# Reading the interface of a minibinder against a nucleotide kinase

The target is a nucleotide kinase from Spirochaetota.

Target sequence: MRHTPILVTGPVNSGKTTLLYTLCSRLESAGYRFGGVIQVAPLPNQEKKDWVLSDQGTGDLRLLLSTEEHPEWERYGRFWVDTQTFTWAHERIMAMHDSTDYMTFDEIGPMELEGKALHATFKAVLASYGGTVIAVVREPLLKHVMETYGISGDNVVILHADKPWEEQLEKIVK

Starting binder: VKSTFYARMLRIMIYALRDSKDEEARSLLRKAIDALEKAENGDSTRDELEAVFEEVHEYFARNYS

Predicted structure:
């Protein structure tokens, strides 16, 4: 890993998504190129509960998981998960190594900690990517994620969504 | 480059809002679709896409925070 990874963390409803979008917007305005994936949850009041994964290089969207049954998908708790979307994301992410400055993983969570979803992709990128990795991690999982993927407290930038943002963002984007 | 970012984010936001019954969300969805269509046709400026993104982003901050 060539650059210190950036972890965006915080409690549930602390604004992690807003902080990530603010960071990405500022980096793009400064001329940096992005790859990676962003997970988009439905709004809380929607009856249909579908999550999608966005390819940051193209803007393409793929359905990722749903509370509605999909017979060819894998069940994970109360969700149905399209595991082909993770294969697609892996291929896209690996293809973008030489054409990007930042690789975004929104979100690294319980499925990854179980060795599923984007686990292998995240490991591979942390080992091989020459740019900067940005990952979103829920606060209760932060220590476990760092331990699982070998991210040292001495070589990480942690952005806390529940603390003032400007001083934190200035460490990354002037 | 910058309009490419805002177009990608608006596509995400359109997907997230697609089934919302909230009137503010419906209005933002229509505005976002119009902005993307103009951008695809070369009829929109970067500043126009950015402005629409900021409105939708503020809605998300209020509803996803």
């Amino acid at each position: 890993m060539r650059h210190t990874p950036i972890l965006v963390t915080g409690p549930v409803n602390s604004g992690k998504t807003t902080l990530l979008y603010t960071l990405c917007s500022r980096l793009e305005s400064a001329g940096y190129r992005f790859g990676g994936v962003i997970q988009v949850a439905p709004l809380p009041n929607q009856e249909k509960k579908d999550w999608v994964l966005s390819d940051q290089g193209t803007g393409d969207l793929r359905l990722l998981l749903s509370t509605e049954e999909h017979p060819e998908w894998e069940r994970y708790g109360r969700f149905w998960v399209d595991t082909q979307t993770f294969t697609w994301a892996h291929e896209r992410i690996m293809a973008m190594h030489d054409s990007t400055d930042y690789m975004t993983f929104d979100e690294i969570g319980p499925m990854e900690l179980e060795g599923k979803a984007l686990h292998a992709t995240f490991k591979a990128v942390l080992a091989s990517y020459g740019g900067t990795v940005i990952a979103v991690v829920r606060e209760p999982l932060l220590k476990h994620v760092m331990e699982t993927y070998g991210i040292s407290g001495d070589n990480v930038v942690i952005l806390h969504a529940d603390k003032p943002w400007e001083e934190q963002l200035e460490k990354i984007v002037k | 480059v910058k309009s490419t970012f805002y177009a990608r984010m608006l596509r995400i936001m359109i997907y997230a809002l697609r089934d919302s019954k909230d009137e503010e969300a419906r209005s933002l969805l229509r505005k976002a679709i119009d902005a993307l269509e103009k951008a695809e046709n070369g009829d929109s400026t970067r500043d126009e896409l950015e402005a629409v993104f900021e409105e939708v982003h503020e809605y998300f901050a209020r509803n996803y925070s």

All structures and binding effects here are computed estimates that only experiments could confirm.

## Helix 1, helix 3 and the N-terminus

Problem 1. Does the binder gain or lose predicted affinity with R11K in helix 1 and F60V in helix 3?

Solution. It gains affinity in the prediction and becomes the incumbent, the design on which new trials build. The starting binder has no reliable placement on the target. Now K11 hydrogen-bonds to the backbone of target T58 and rests against target G59, while V60 grazes target L43. Either substitution could be responsible.

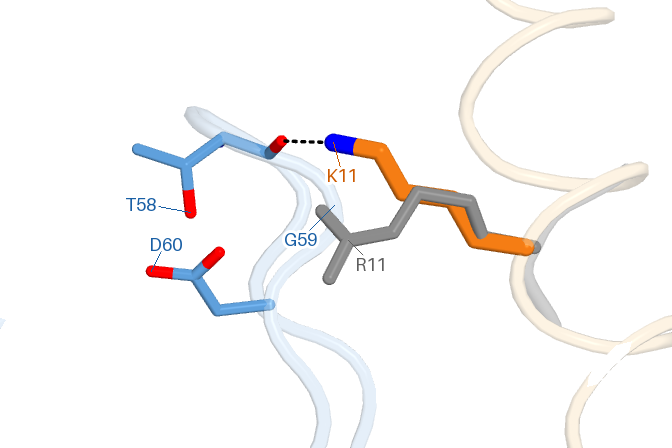
R11K beside target T58, G59 and D60, with the old side chain gray, the new one orange and target residues blue. Only one of the repeated predictions is pictured each time, with dashes for its possible hydrogen bonds; a bond that most other predictions lack is treated as absent in the text.

Problem 2. How do K2D near the N-terminus, Y6P in helix 1 and Y64F in helix 3 change predicted affinity?

Solution. They probably lower it, and the incumbent stays. Previously, K2 brushes target R33 and G57, Y6 brushes target S25, and Y64 lies against target L43 and P44. The variant cannot be placed reliably. Proline is a plausible culprit, since it lacks the backbone NH that a helix needs, but this trial does not isolate it.

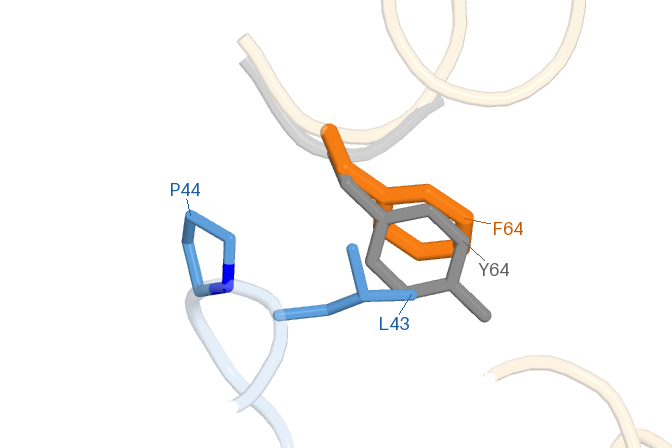
Y64F near target L43 and P44, with the variant laid onto the earlier design's pose.

Problem 3. How would modelled binding shift with K2P near the N-terminus and Y15F in helix 1?

Solution. It is predicted to strengthen greatly, and both substitutions carry forward. P2 gives up the lysine's faint contacts. F15 keeps the tyrosine's place against target V52 and L61, and binder Y64 adds contact with target Q46. Shedding a hydroxyl may suit this hydrophobic patch, though the proline could also contribute.

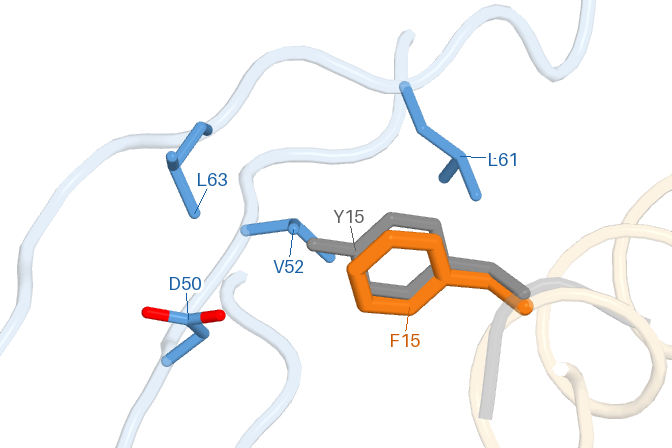
Y15F among target D50, V52, L61 and L63.

## Position 57 and the middle of helix 1

Problem 4. Would the H57Y variant, altered in helix 3, be predicted to bind more weakly or more strongly than the incumbent?

Solution. More weakly, most likely, so H57 stays. Neither side chain makes lasting contact with the target in this pose, which leaves the decline unexplained.

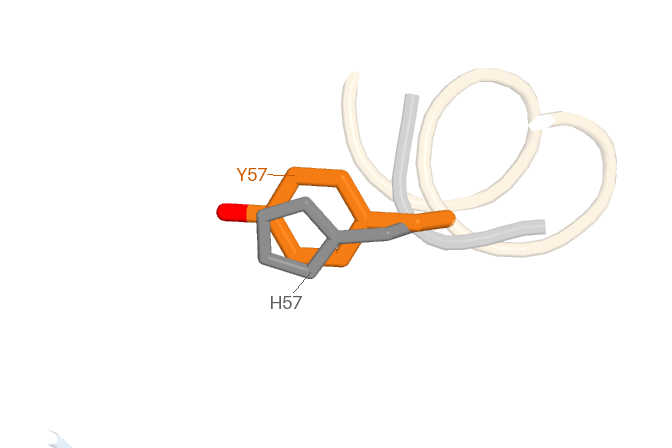
H57Y, with no target residue close enough to draw.

Problem 5. Judge the variant with K11F and I12A in helix 1 and S65Y at the C-terminus: does predicted binding drop?

Solution. Yes, it drops, and the variant is set aside. F11 trades the lysine's contacts with target T58 and G59 for target L61. A12 keeps target V40 but loses S54. Y65 meets target N13, replacing a backbone hydrogen bond to target N45.

The pose shifts, bringing binder F5 and M9 onto target I38 and binder Y6 onto target S25. Binder A16 leaves target L43, and binder Y64 leaves target Q46. The lost hydrogen bonds may outweigh the new packing.

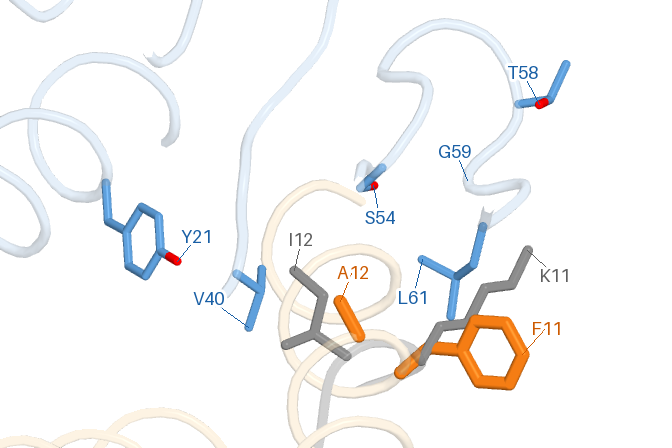
I12A and K11F with target Y21, V40, S54, T58, G59 and L61.

Problem 6. Could M13Y and A16V, both in helix 1, cost the binder some of its predicted grip?

Solution. Yes, the modelled grip loosens sharply, and neither is kept. M13 has no persistent partner, and Y13 only skims target Y21. V16 still meets target L43 but loses the alanine's backbone hydrogen bond to target Q46. Binder Y6 gains target S25, while binder V60 and Y64 lose target L43 and Q46, respectively. Two larger side chains may fit poorly together in this pose.

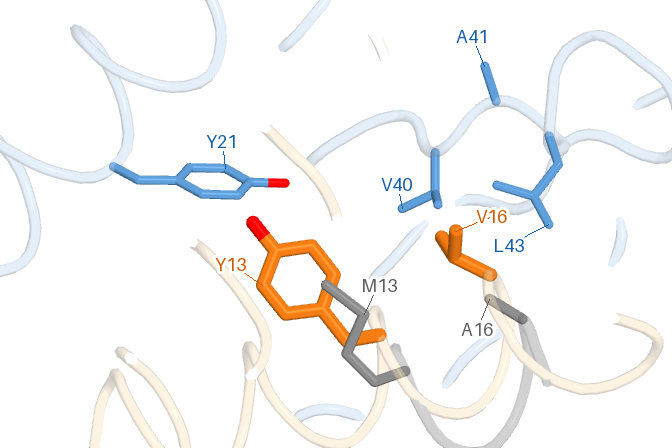
A16V and M13Y near target Y21, V40, A41 and L43.

Problem 7. Does the binder gain or lose predicted affinity with T4S just before helix 1, I12A within it and H57Y in helix 3?

Solution. It gains computed affinity and becomes the incumbent. S4 only brushes target E28, to which the threonine makes a hydrogen bond. A12 keeps target V40 and loses S54. Unlike the histidine, Y57 lies against target T17, T18 and Y21, and hydrogen-bonds to both the side chain and backbone of T18.

The pose shifts: binder F5 and M9 gain target I38, and binder Y6 gains target S25. Binder K11 leaves target T58 and G59's earlier contacts behind, and binder A16 loses its packing against target L43. Trial 5 shares I12A and the new I38 and S25 contacts, suggesting that a small residue at position 12 lets the binder reseat. That could explain why Y57 reaches the target here but not in trial 4.

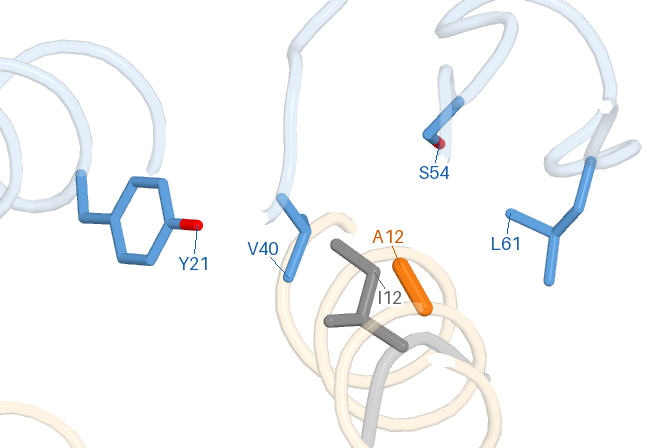
I12A with target Y21, V40, S54 and L61.

## The loop after helix 1 and the faces of both helices

Problem 8. How do the loop substitutions D19R and S20E change predicted affinity?

Solution. They probably lower it steeply, so the incumbent stands. D19 lightly touches target Q46 and K48, whereas R19 forms salt bridges with target D50 and E68. E20 swaps the serine's faint contact with target Q46 for target L43. Binder S4 gains a hydrogen bond to target E28, and binder N63 settles against target P44.

However, binder A16 loses target V40 and its backbone hydrogen bond to target Q46. Exposed salt bridges may repay little of the cost of shedding water, and glutamate is a poor partner for leucine.

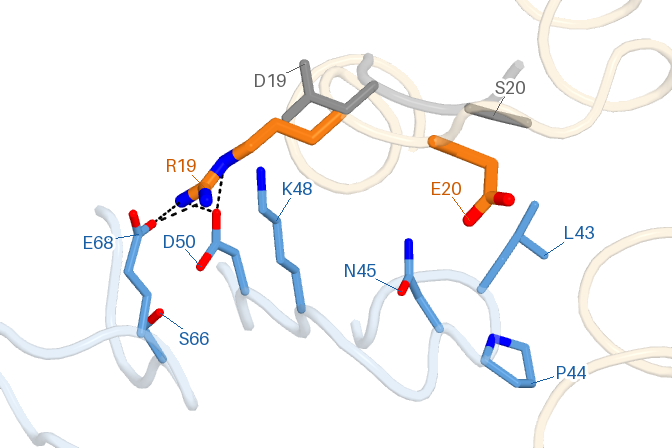
D19R and S20E near target L43, P44, K48, D50 and E68.

Problem 9. How would modelled binding shift with F5H in helix 1, D19W in the loop and Y57S in helix 3?

Solution. It would likely weaken greatly, and the variant is dropped. No dependable pose remains. In the incumbent, F5 nestles among target Y21, C24, S25 and I38, with a backbone hydrogen bond to target E28, and Y57 holds target T17, T18 and Y21. Polar histidine and small serine probably replace these rings poorly, although tryptophan at the lightly engaged position 19 may also hurt.

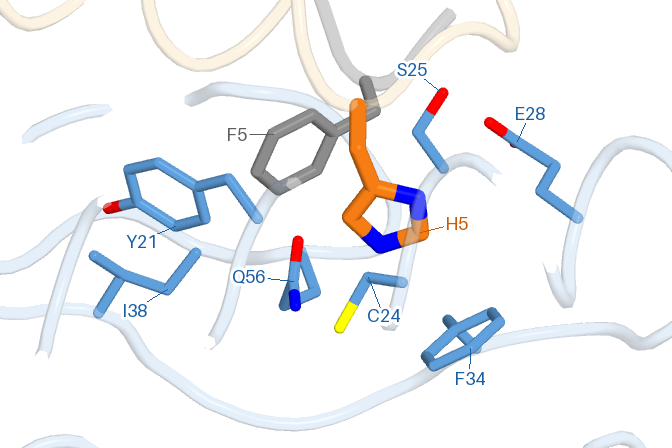
F5H among target Y21, C24, S25, E28, F34, I38 and Q56.

Problem 10. Would the E50Q variant, altered in helix 3, be predicted to bind more weakly or more strongly than the incumbent?

Solution. Probably neither; the two are roughly equal, and E50 stays. Neither residue engages the target consistently, so the charge seems unimportant. Binder A16 loses contact with target V40 at no evident cost.

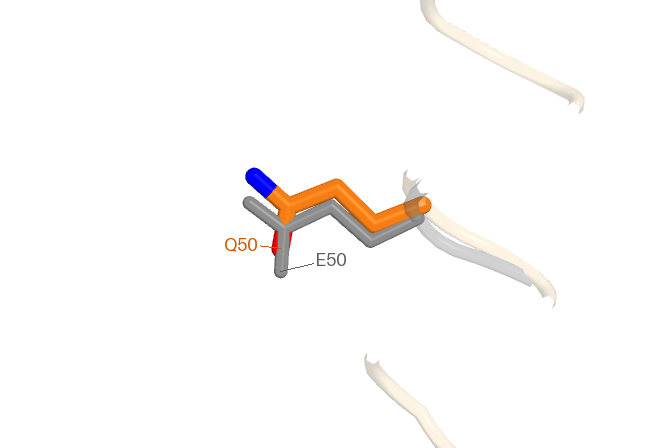
E50Q, with no target residue within drawing range.

Problem 11. Judge the K11Y variant in helix 1: does predicted binding drop?

Solution. Yes, it drops, so K11 stays. Both residues lie against target L61, but only lysine hydrogen-bonds to the backbone of target G59. Binder A16 again loses target V40. As with F11 in trial 5, a ring seems unable to supply the polar contact that a flexible, charged side chain makes here.

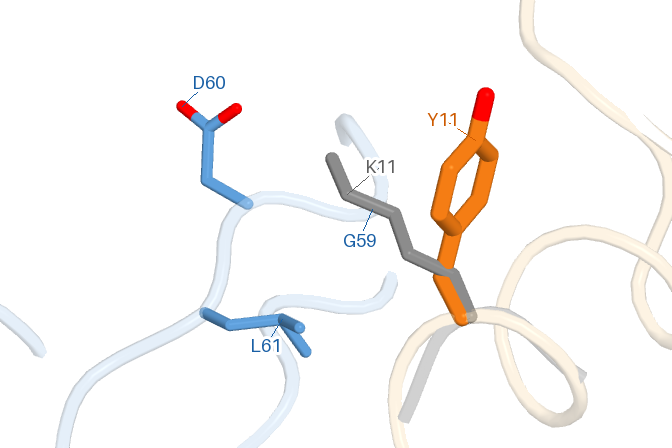
K11Y beside target G59, D60 and L61.

Problem 12. Could F15L in helix 1 and F53H in helix 3 cost the binder some of its predicted grip?

Solution. Yes, the modelled grip loosens greatly, and both phenylalanines stay. F15 spans target V52, L61 and L63, while L15 reaches only V52. H53 keeps the phenylalanine's contact with target Y21 but is more polar. Binder R8 loses its hydrogen bond to the backbone of target Q56, and binder K11 loses target G59 and L61. Poorer coverage of the hydrophobic patch is a likely cause, though H53 may share the blame.

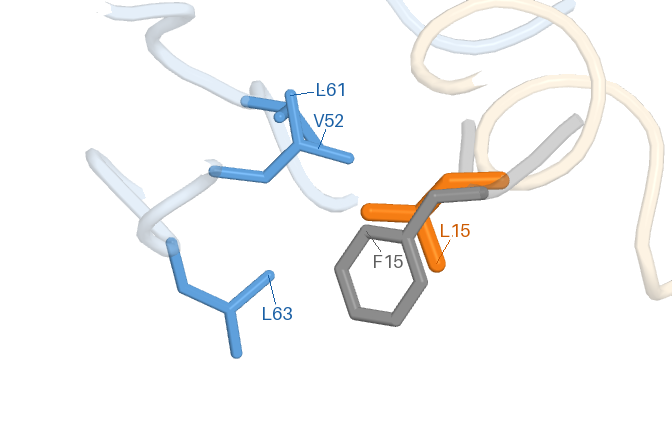
F15L against target V52, L61 and L63.

## The tip of helix 3 and its helix 1 neighbours

Problem 13. Does the binder gain or lose predicted affinity with N63Q in helix 3?

Solution. It gains affinity in the model, and Q63 joins the incumbent. Asparagine only grazes target L43 and P44, whereas glutamine, one methylene longer, settles against both. Binder V60 also gains target L43. The extra reach apparently outweighs three losses: binder K11's hydrogen bond to target G59, binder F15's contact with target L61, and binder A16's with target V40.

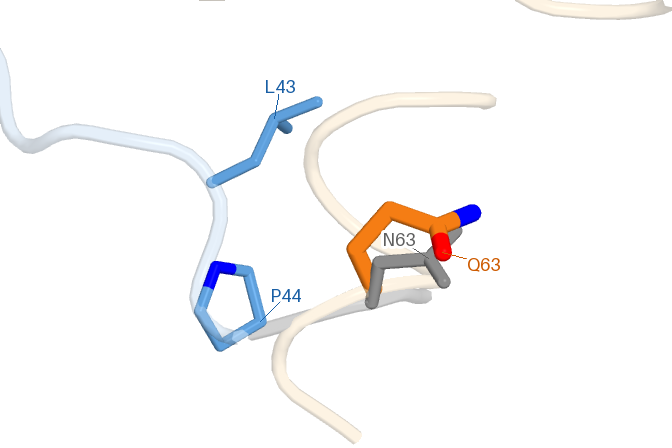
N63Q beside target L43 and P44.

Problem 14. How does M13Y alone, in helix 1, change predicted affinity?

Solution. It probably leaves it about unchanged, so M13 stays. Methionine has no regular partner, while tyrosine hydrogen-bonds to target Y21 and leans on target Y21 and V40. These added contacts bring no evident benefit.

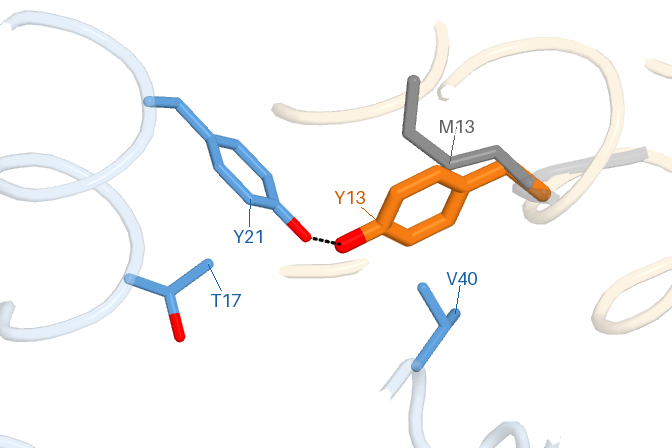
M13Y near target T17, Y21 and V40.

Problem 15. How would modelled binding shift with A16V in helix 1 and S65Q at the C-terminus?

Solution. It would probably not shift, and the incumbent remains. A16 skims target A41 and L43, while V16 sits against target P42 and L43. Neither residue at position 65 holds the target. Valine's weaker helix preference may offset its packing. The steep decline in trial 6 may therefore reflect that pairing or that earlier pose.

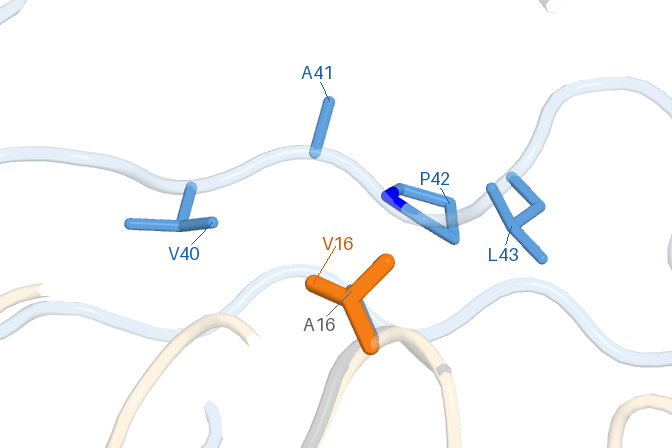
A16V near target V40, A41, P42 and L43.

Problem 16. Would the variant with E50Q and Y64K, both in helix 3, be predicted to bind more weakly or more strongly than the incumbent?

Solution. More weakly, most likely, so neither is kept. Position 50 again stays clear of the target. Y64 hydrogen-bonds to the backbone of target P42 and rests on target P44, whereas K64 only brushes target N13 and P44. Binder F15 regains target L61 and binder Y59 meets target L43, but binder D19 approaches the like-charged target D50. Since E50Q alone appears neutral in trial 10, losing the tyrosine is the likelier cause.

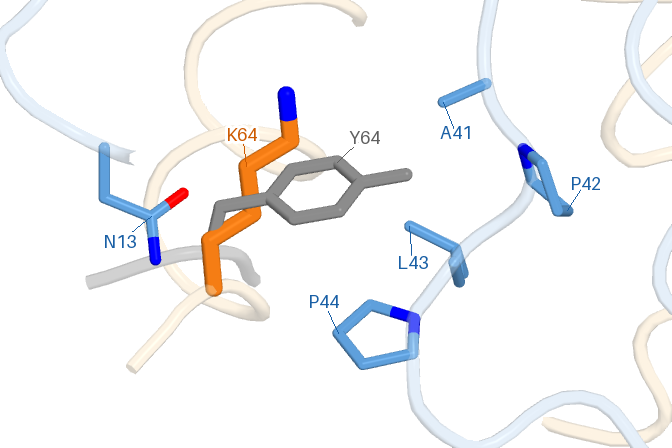
Y64K near target N13, A41, P42, L43 and P44.

## What the target asks of a binder

The best design comes from trial 13 and carries K2P, T4S, R11K, I12A, Y15F, H57Y, F60V and N63Q. It has a confidently modelled interface and is predicted to bind far better than the start.

Final binder: VPSSFYARMLKAMIFALRDSKDEEARSLLRKAIDALEKAENGDSTRDELEAVFEEVYEYVARQYS

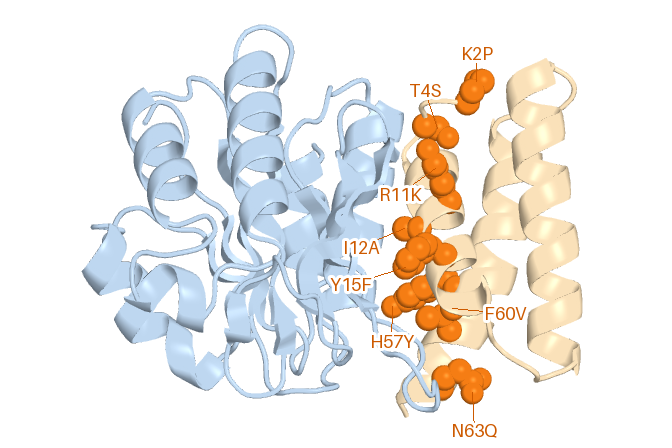
The final complex, with the target pale blue, the binder pale orange and side chains that differ from the start as orange spheres.

The predictions favor aromatic and hydrophobic side chains across the centre of the interface. Binder F5, M9, F53 and Y57 gather around target Y21, with F5 and M9 also reaching target I38, and Y57 hydrogen-bonding to target T18. Binder F15 covers target V52 and L63. A small residue at binder position 12, over target V40, appears to permit this pose.

Along the target's P42–P44 loop, the predictions favor side chains with enough reach to lie against it: binder L17, V60, Q63 and Y64. Positive side chains meet the target's acids, with binder R8 and R46 pairing with target E28, binder K11 with target D60, and binder R18 with target D50. Of these four positions, only 11 is varied in the trials.

The predictions disfavor rings at binder position 11 and lysine at 64. Variants that put proline in helix 1, or smaller or more polar residues at 5, 15, 53 and 57, also fare worse, though always with several substitutions at once. Extra contacts alone are no guide, since new salt bridges at 19 accompany a large predicted loss and added packing at 13 or 16 brings no predicted gain.